# Shaping a minibinder for a winged helix-turn-helix regulator

How does a small protein grip a surface where charged, polar and oily groups lie side by side? Any polar group it covers gives up water, and the new contacts have to repay that cost. Here the problem is posed by a winged helix-turn-helix transcriptional regulator from Actinomycetes.

Target sequence: MNDENPQLAPYAAVSLIFSALSNPARSAIVHRLTESPCYVGELVEHLELSQPLVSQHLKVLRQANLVQAVRHGRQSRYQLMDEHVTHLFLDALHHTHEHAAQDREEELHDDDSVES

Starting minibinder, 93 residues: DGLEELEEMFELFYAMFERLVELAEKSGSPEIEKLAEELSDALADIEIFVNRLEAALYSGGGRFSEDALEAFEKYARKFLKSVLKFIRKLEKQ

The predicted pose of the binder on its target:
């Protein structure tokens, strides 16, 4: 039965996007690409991962339509597929930072209150 | 279940790949480094397949099947052939 749960079928493609981003190395690659396009070597240096590892992650990201390779001379430069990927990722990152900062402020405030 | 077994197989292949990449870096051989890129490409295909299989199973596509196993075996064989090439070339160093 090919459409056993039609309520879930429309979300298969979105789930593939999050599967691709569920790896910290791939998230770091996407984050770096929000700043500017990169050659593989720049990602290798930035992430301090070997080139074959970075290449594996880039292929997973490309097949999920999160990044694209554009030929530039002898090498390919990688960039995010579109602004939707930029906004999605930065919103997720900002969400984590906002809650980390909020927890830190609540911790300091609670400590001051308890000492009274 | 069958998906969990494929995910475990992928994790083993990934661990093997990381070790082989370390050996490629130590080799200093451009040919062995090229074989490491071949391994990288084949491993990515396995991960992409497993991710797509998971999405299909949970979005209402049904159940783990013999067709999924056969497809995984095709990808795994490609990766393992590349591992064999890598090992044989490394042994000649």

The structures and binding effects described here may be plausible, but all are computed and none is measured.

The binder meets the target mainly through its helix 2, with help from helix 1. Every mutation is in the binder, and each variant is made from and compared with the best design so far, called the reference.

## Helices 1 and 2 across the site

Q: Is the Glu33 to Phe variant worth pursuing for binding?

A: Yes, it is predicted to bind better and becomes the reference. Glu33, on helix 2, has no steady partner, whereas the phenylalanine rests against the target's Gln51 and Pro52. Aromatic rings pair well with proline rings, which may explain the gain.

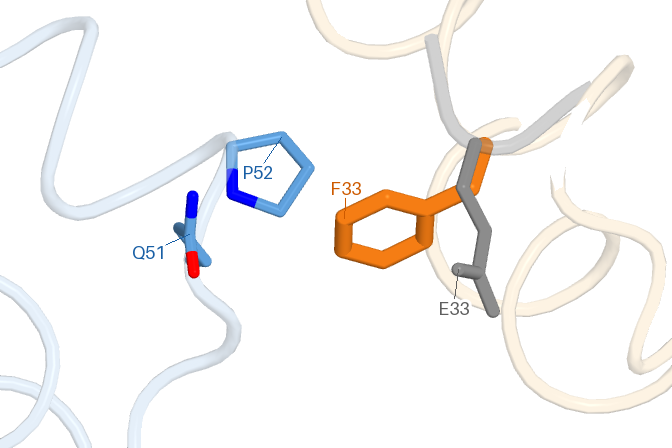
Glu33 to Phe beside target Gln51 and Pro52, with the old side chain gray, the new one orange and target residues blue. Here and below, any dashes link polar atoms that lie close in one sampled model; only those that persist from model to model count as bonds in the text.

Q: How does the variant combining Tyr14 to Phe and Glu47 to Asn compare with the reference?

A: Its predicted affinity falls far short. In the reference, Tyr14 on helix 1 hydrogen-bonds to target His57, while Glu47 on helix 2 forms a salt bridge with target Arg26 and a hydrogen bond with Gln56. The variant lacks both the hydroxyl and the charge and cannot be placed reliably on the target. Either loss could be responsible.

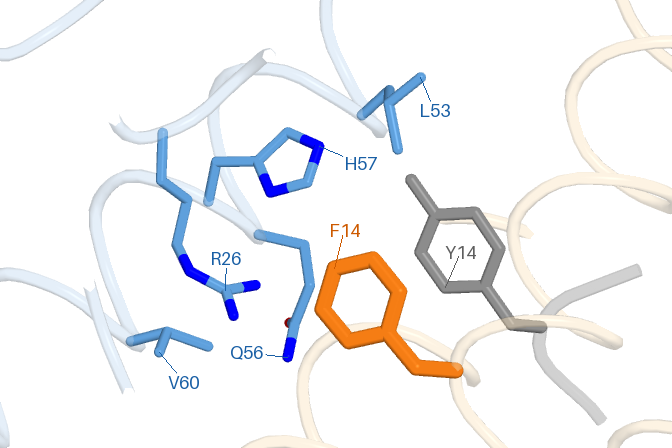
Tyr14 to Phe, with target Arg26, Leu53, Gln56, His57 and Val60.

Q: Does the Ser40 to Ala variant retain less affinity than the reference?

A: No, it is predicted to hold more, so Ala40 is kept. The helix 2 serine hydrogen-bonds to the target around Pro52 and Gln56; alanine simply nestles against both, and binder Glu25 gains contact with target Ser50. The hydroxyl's bonds perhaps fail to repay the cost of burying it.

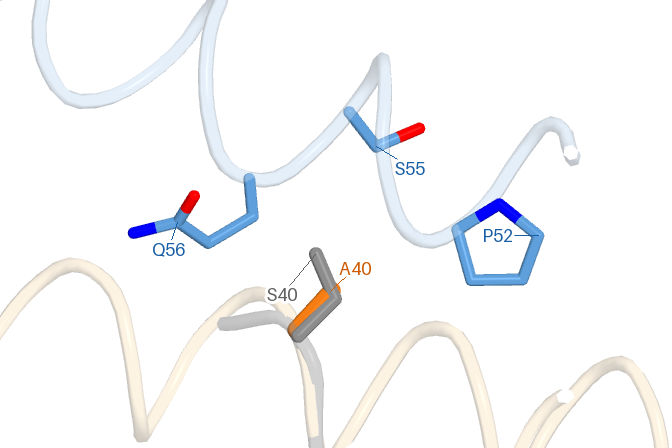
Ser40 to Ala beside target Pro52, Ser55 and Gln56.

## The middle of helix 2

Q: What is the binding consequence of Glu37 to Val with Glu47 to Arg?

A: Greatly reduced binding is predicted, and the reference stands. Valine cannot make Glu37's hydrogen bonds to target Gln51 and Ser55, and Arg47 puts a positive charge beside target Arg26 where a salt bridge used to be. Repulsion is a plausible contributor, though the two mutations are not separated.

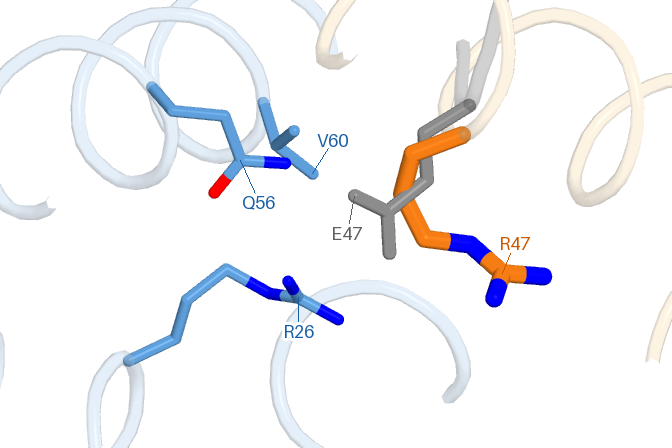
Glu47 to Arg beside target Arg26, Gln56 and Val60.

Q: Is Glu47 to Asp worth pursuing?

A: No, it is predicted to bind far worse. Aspartate keeps the links to target Arg26, Gln56 and Val60, while binder Ala55 loses touch with target Ala12. These contacts hardly explain so large a drop; possibly the shorter side chain reaches its partners only by shifting the helix.

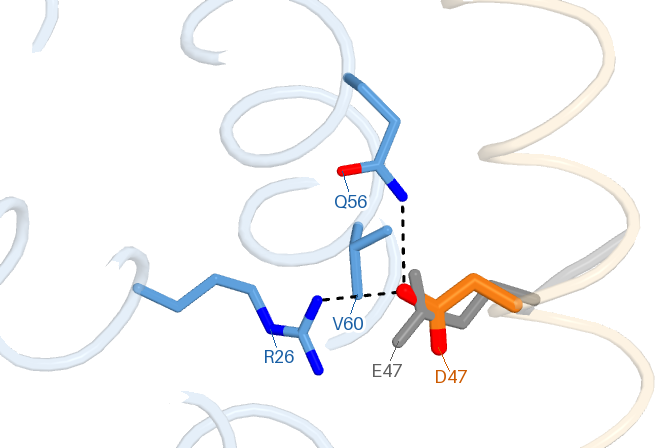
Glu47 to Asp beside target Arg26, Gln56 and Val60.

Q: How does Ala44 to Leu compare with the reference in affinity?

A: It falls far short in the prediction, with no dependable bound arrangement. Ala44 lies against target Gln56 and Lys59, where there is probably room for a methyl group and little more.

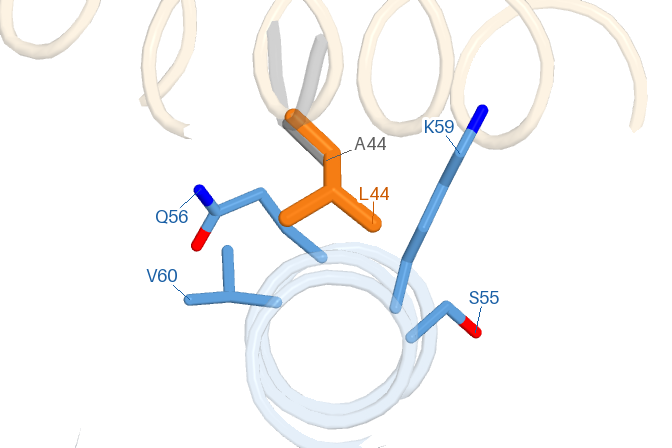
Ala44 to Leu, overlaid on the reference pose, with target Ser55, Gln56, Lys59 and Val60.

## Along both binder helices

Q: Does the variant with Phe17 to Met and Ala55 to Trp retain less affinity?

A: Yes, far less is predicted. Phe17 on helix 1 touches target Pro52, Leu53 and Gln56, but methionine keeps only Pro52. Late in helix 2, tryptophan trades Ala55's contact with target Leu16 for one with Glu4. Thinner packing at one end and added bulk at the other could both hurt.

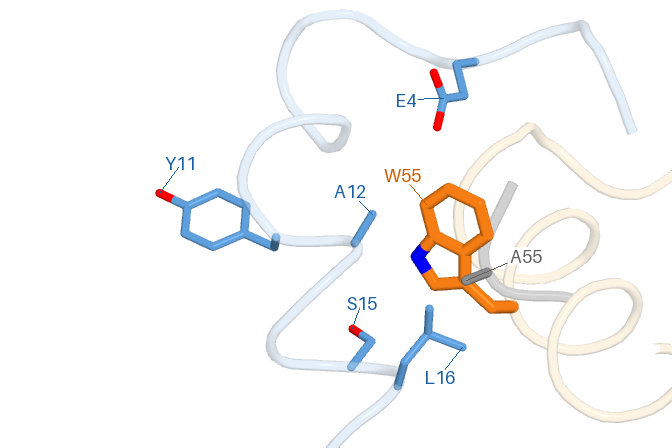
Ala55 to Trp among target Glu4, Tyr11, Ala12, Ser15 and Leu16.

Q: What does Arg52 to Lys do to binding?

A: Predicted binding is about the same, and Arg52 stays. Both side chains lean from helix 2 onto target Leu16, suggesting that either hydrocarbon stem will serve. Binder Glu25 loses its contact with target Ser50 at no evident cost.

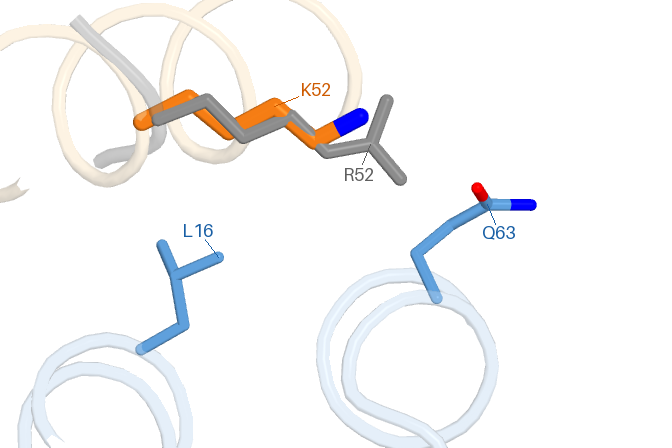
Arg52 to Lys beside target Leu16 and Gln63.

Q: Is the variant pairing Ala40 to His with Asp41 to Met worth pursuing?

A: No, its modelled binding is far worse, and no convincing complex emerges. Histidine may overfill alanine's space against target Pro52 and Gln56, while methionine cannot supply Asp41's salt bridge to target Lys59. Their shares of the damage are unknown.

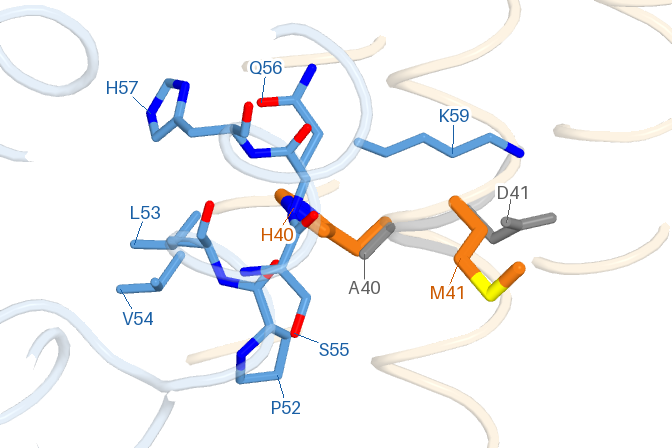
Ala40 to His and Asp41 to Met, overlaid on the reference pose, with target Pro52 through His57 and Lys59.

Q: How does Glu25 to Lys measure up to the reference?

A: It is predicted to fall short. This helix 1 position goes from resting on target Ser50 to grazing it. Because that contact disappears harmlessly in the Arg52 to Lys variant, the reversed charge is a likelier cause, although no specific repulsion appears.

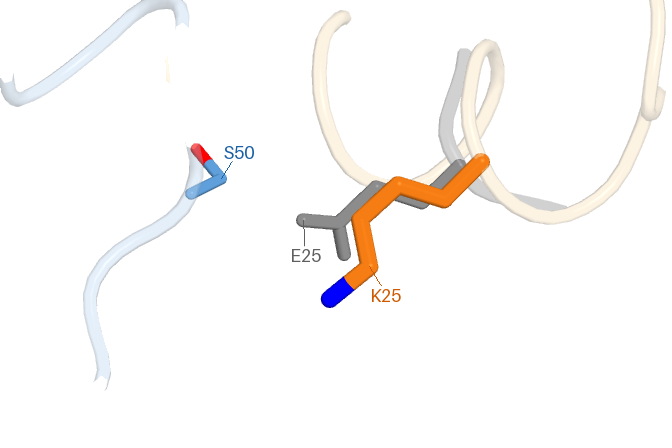
Glu25 to Lys near target Ser50.

Q: Does combining Glu37 to Met with Asn51 to His cost affinity?

A: No, predicted affinity rises, and both helix 2 mutations enter the reference. Methionine replaces hydrogen bonds to target Gln51 and Ser55 with packing across those residues and Pro52. His51 touches target Ser19 as asparagine does, and binder Ser59 gains a backbone-to-backbone hydrogen bond with target Ala9. A flexible nonpolar chain may suit the proline's surroundings, but neither mutation can take sole credit.

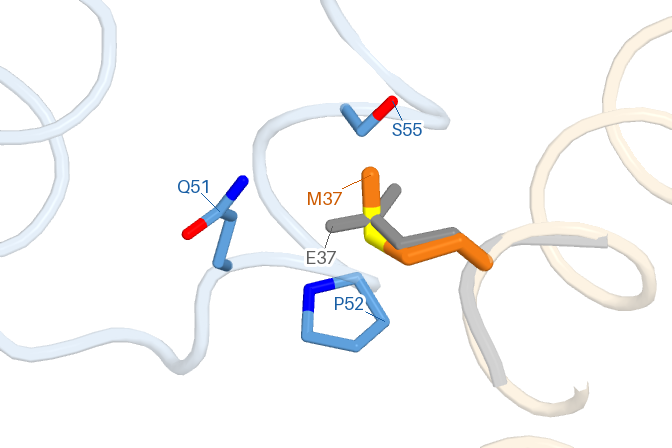
Glu37 to Met beside target Gln51, Pro52 and Ser55.

## The edges and the charged centre

Q: What is the binding consequence of Tyr58 to Phe?

A: Essentially unaltered binding is predicted, so Tyr58 remains. Near the end of helix 2, either ring only brushes target Leu8, and the hydroxyl seems to add little.

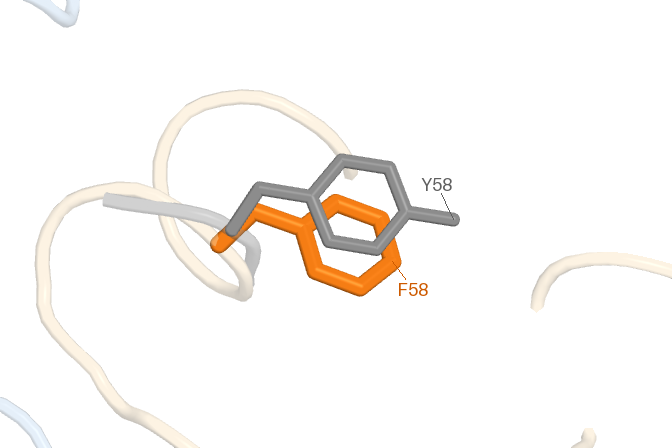
Tyr58 to Phe, with no target residue near enough to draw.

Q: Is Asp41 to Arg together with Ile48 to Phe worth pursuing?

A: No, it is expected to bind worse. Arg41 exchanges the salt bridge with target Lys59 for a backbone hydrogen bond. Phe48 reaches target Gln63 and Ala64 but abandons isoleucine's contacts with Lys59 and Val60. Lost charge pairing, displaced packing or both may be the cause.

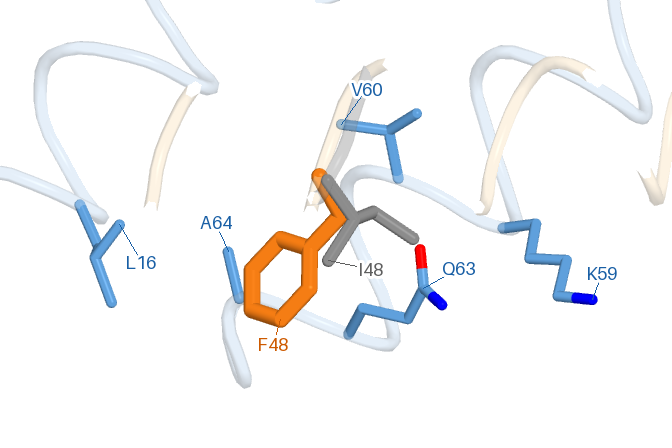
Ile48 to Phe among target Leu16, Lys59, Val60, Gln63 and Ala64.

Q: How does the variant with Asp45 to Gly and Tyr58 to Arg compare?

A: Its computed affinity falls far below the reference. Glycine removes the other salt bridge to target Lys59 and may loosen helix 2. Arg58 still only skims target Leu8, but neighbouring binder Ser59 loses its hold on target Ala9 and Ala12, so neither mutation can be cleared.

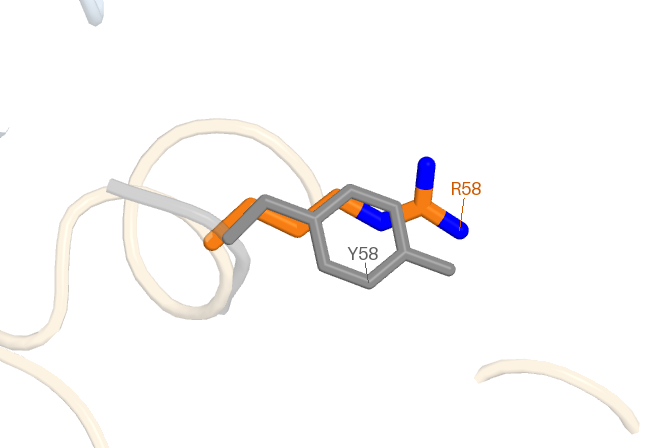
Tyr58 to Arg, with no target residue near enough to draw.

Q: Does the Glu47 to His variant retain less affinity?

A: Yes, it is predicted to retain far less. Histidine still touches target Val60 but loses the Arg26 salt bridge and the Gln56 hydrogen bond. New hydrogen bonds from binder His51 and Arg52 do not compensate, suggesting that a well-placed carboxylate matters greatly here.

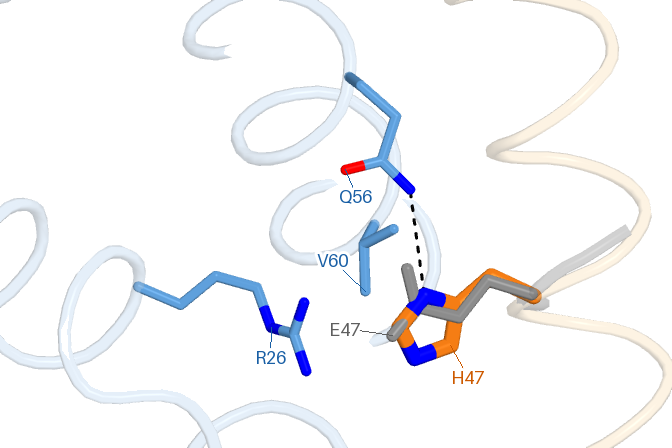
Glu47 to His beside target Arg26, Gln56 and Val60.

Q: What does Ala55 to Asn mean for binding?

A: Reduced binding is predicted. Alanine fits against target Ala12 and Leu16; asparagine instead hydrogen-bonds to target Ser15 and the Ala12 backbone, while binder Ser59 loses contacts. As may also hold for tryptophan, a larger side chain seems to disturb a close nonpolar fit.

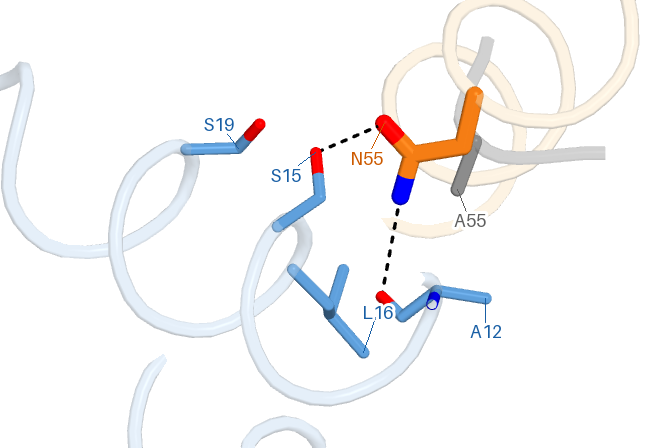
Ala55 to Asn among target Ala12, Ser15, Leu16 and Ser19.

Q: Is Glu25 to Ala worth pursuing?

A: Not for binding, which is predicted to be about unchanged, so Glu25 stays. In this reference it only grazes target Ser50, and alanine has no steady partner. The backbone bond from binder Ser59 to target Ala9 also disappears, so that bond seems dispensable.

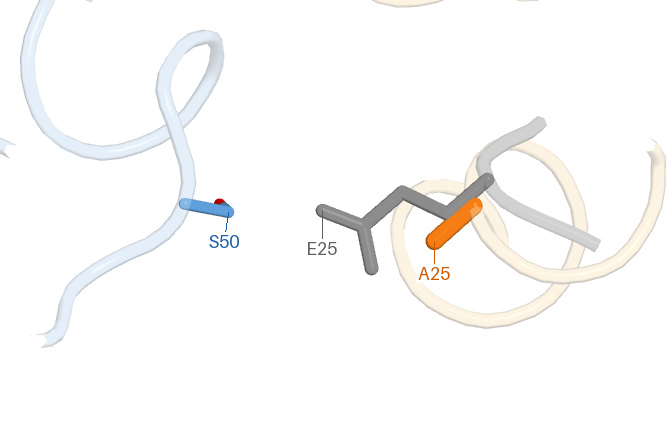
Glu25 to Ala near target Ser50.

## The whole interface

The best design carries Glu33 to Phe, Glu37 to Met, Ser40 to Ala and Asn51 to His. It is predicted to bind far better than the starting design, with a confidently modelled interface.

Final sequence: DGLEELEEMFELFYAMFERLVELAEKSGSPEIFKLAMELADALADIEIFVHRLEAALYSGGGRFSEDALEAFEKYARKFLKSVLKFIRKLEKQ

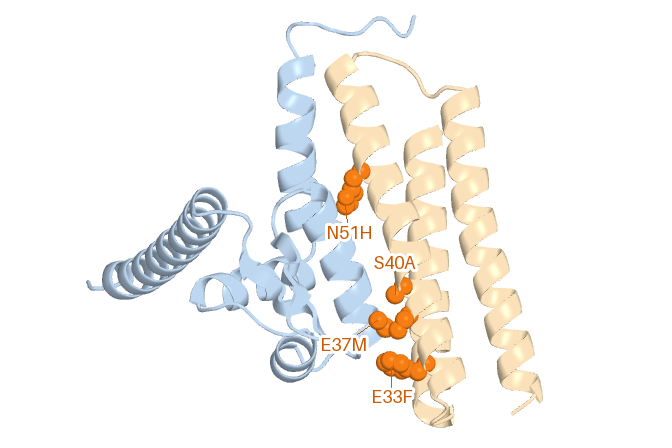
The final complex, with the target pale blue, the binder pale orange and side chains that differ from the start as orange spheres.

Around target Pro52, the predictions favor a nonpolar cover made of binder Phe17, Val21, Phe33, Ala36, Met37 and Ala40, with single mutations supporting Phe33 and Ala40. At the centre they favor acids facing the target's positive charges: glutamate specifically at binder position 47 for Arg26, and probably Asp41 and Asp45 for Lys59. Binder Tyr14 and Ile48 also look worth keeping, though the evidence comes only from paired mutations.

They favor alanine at binder positions 40, 44 and 55, and disfavor bulk there, lysine at 25, and even the conservative aspartate at 47. Mild changes at 52 and 58, or alanine at 25, make little predicted difference. Overall, they favor close packing and matched charges over extra hydrogen bonds gained at the expense of fit.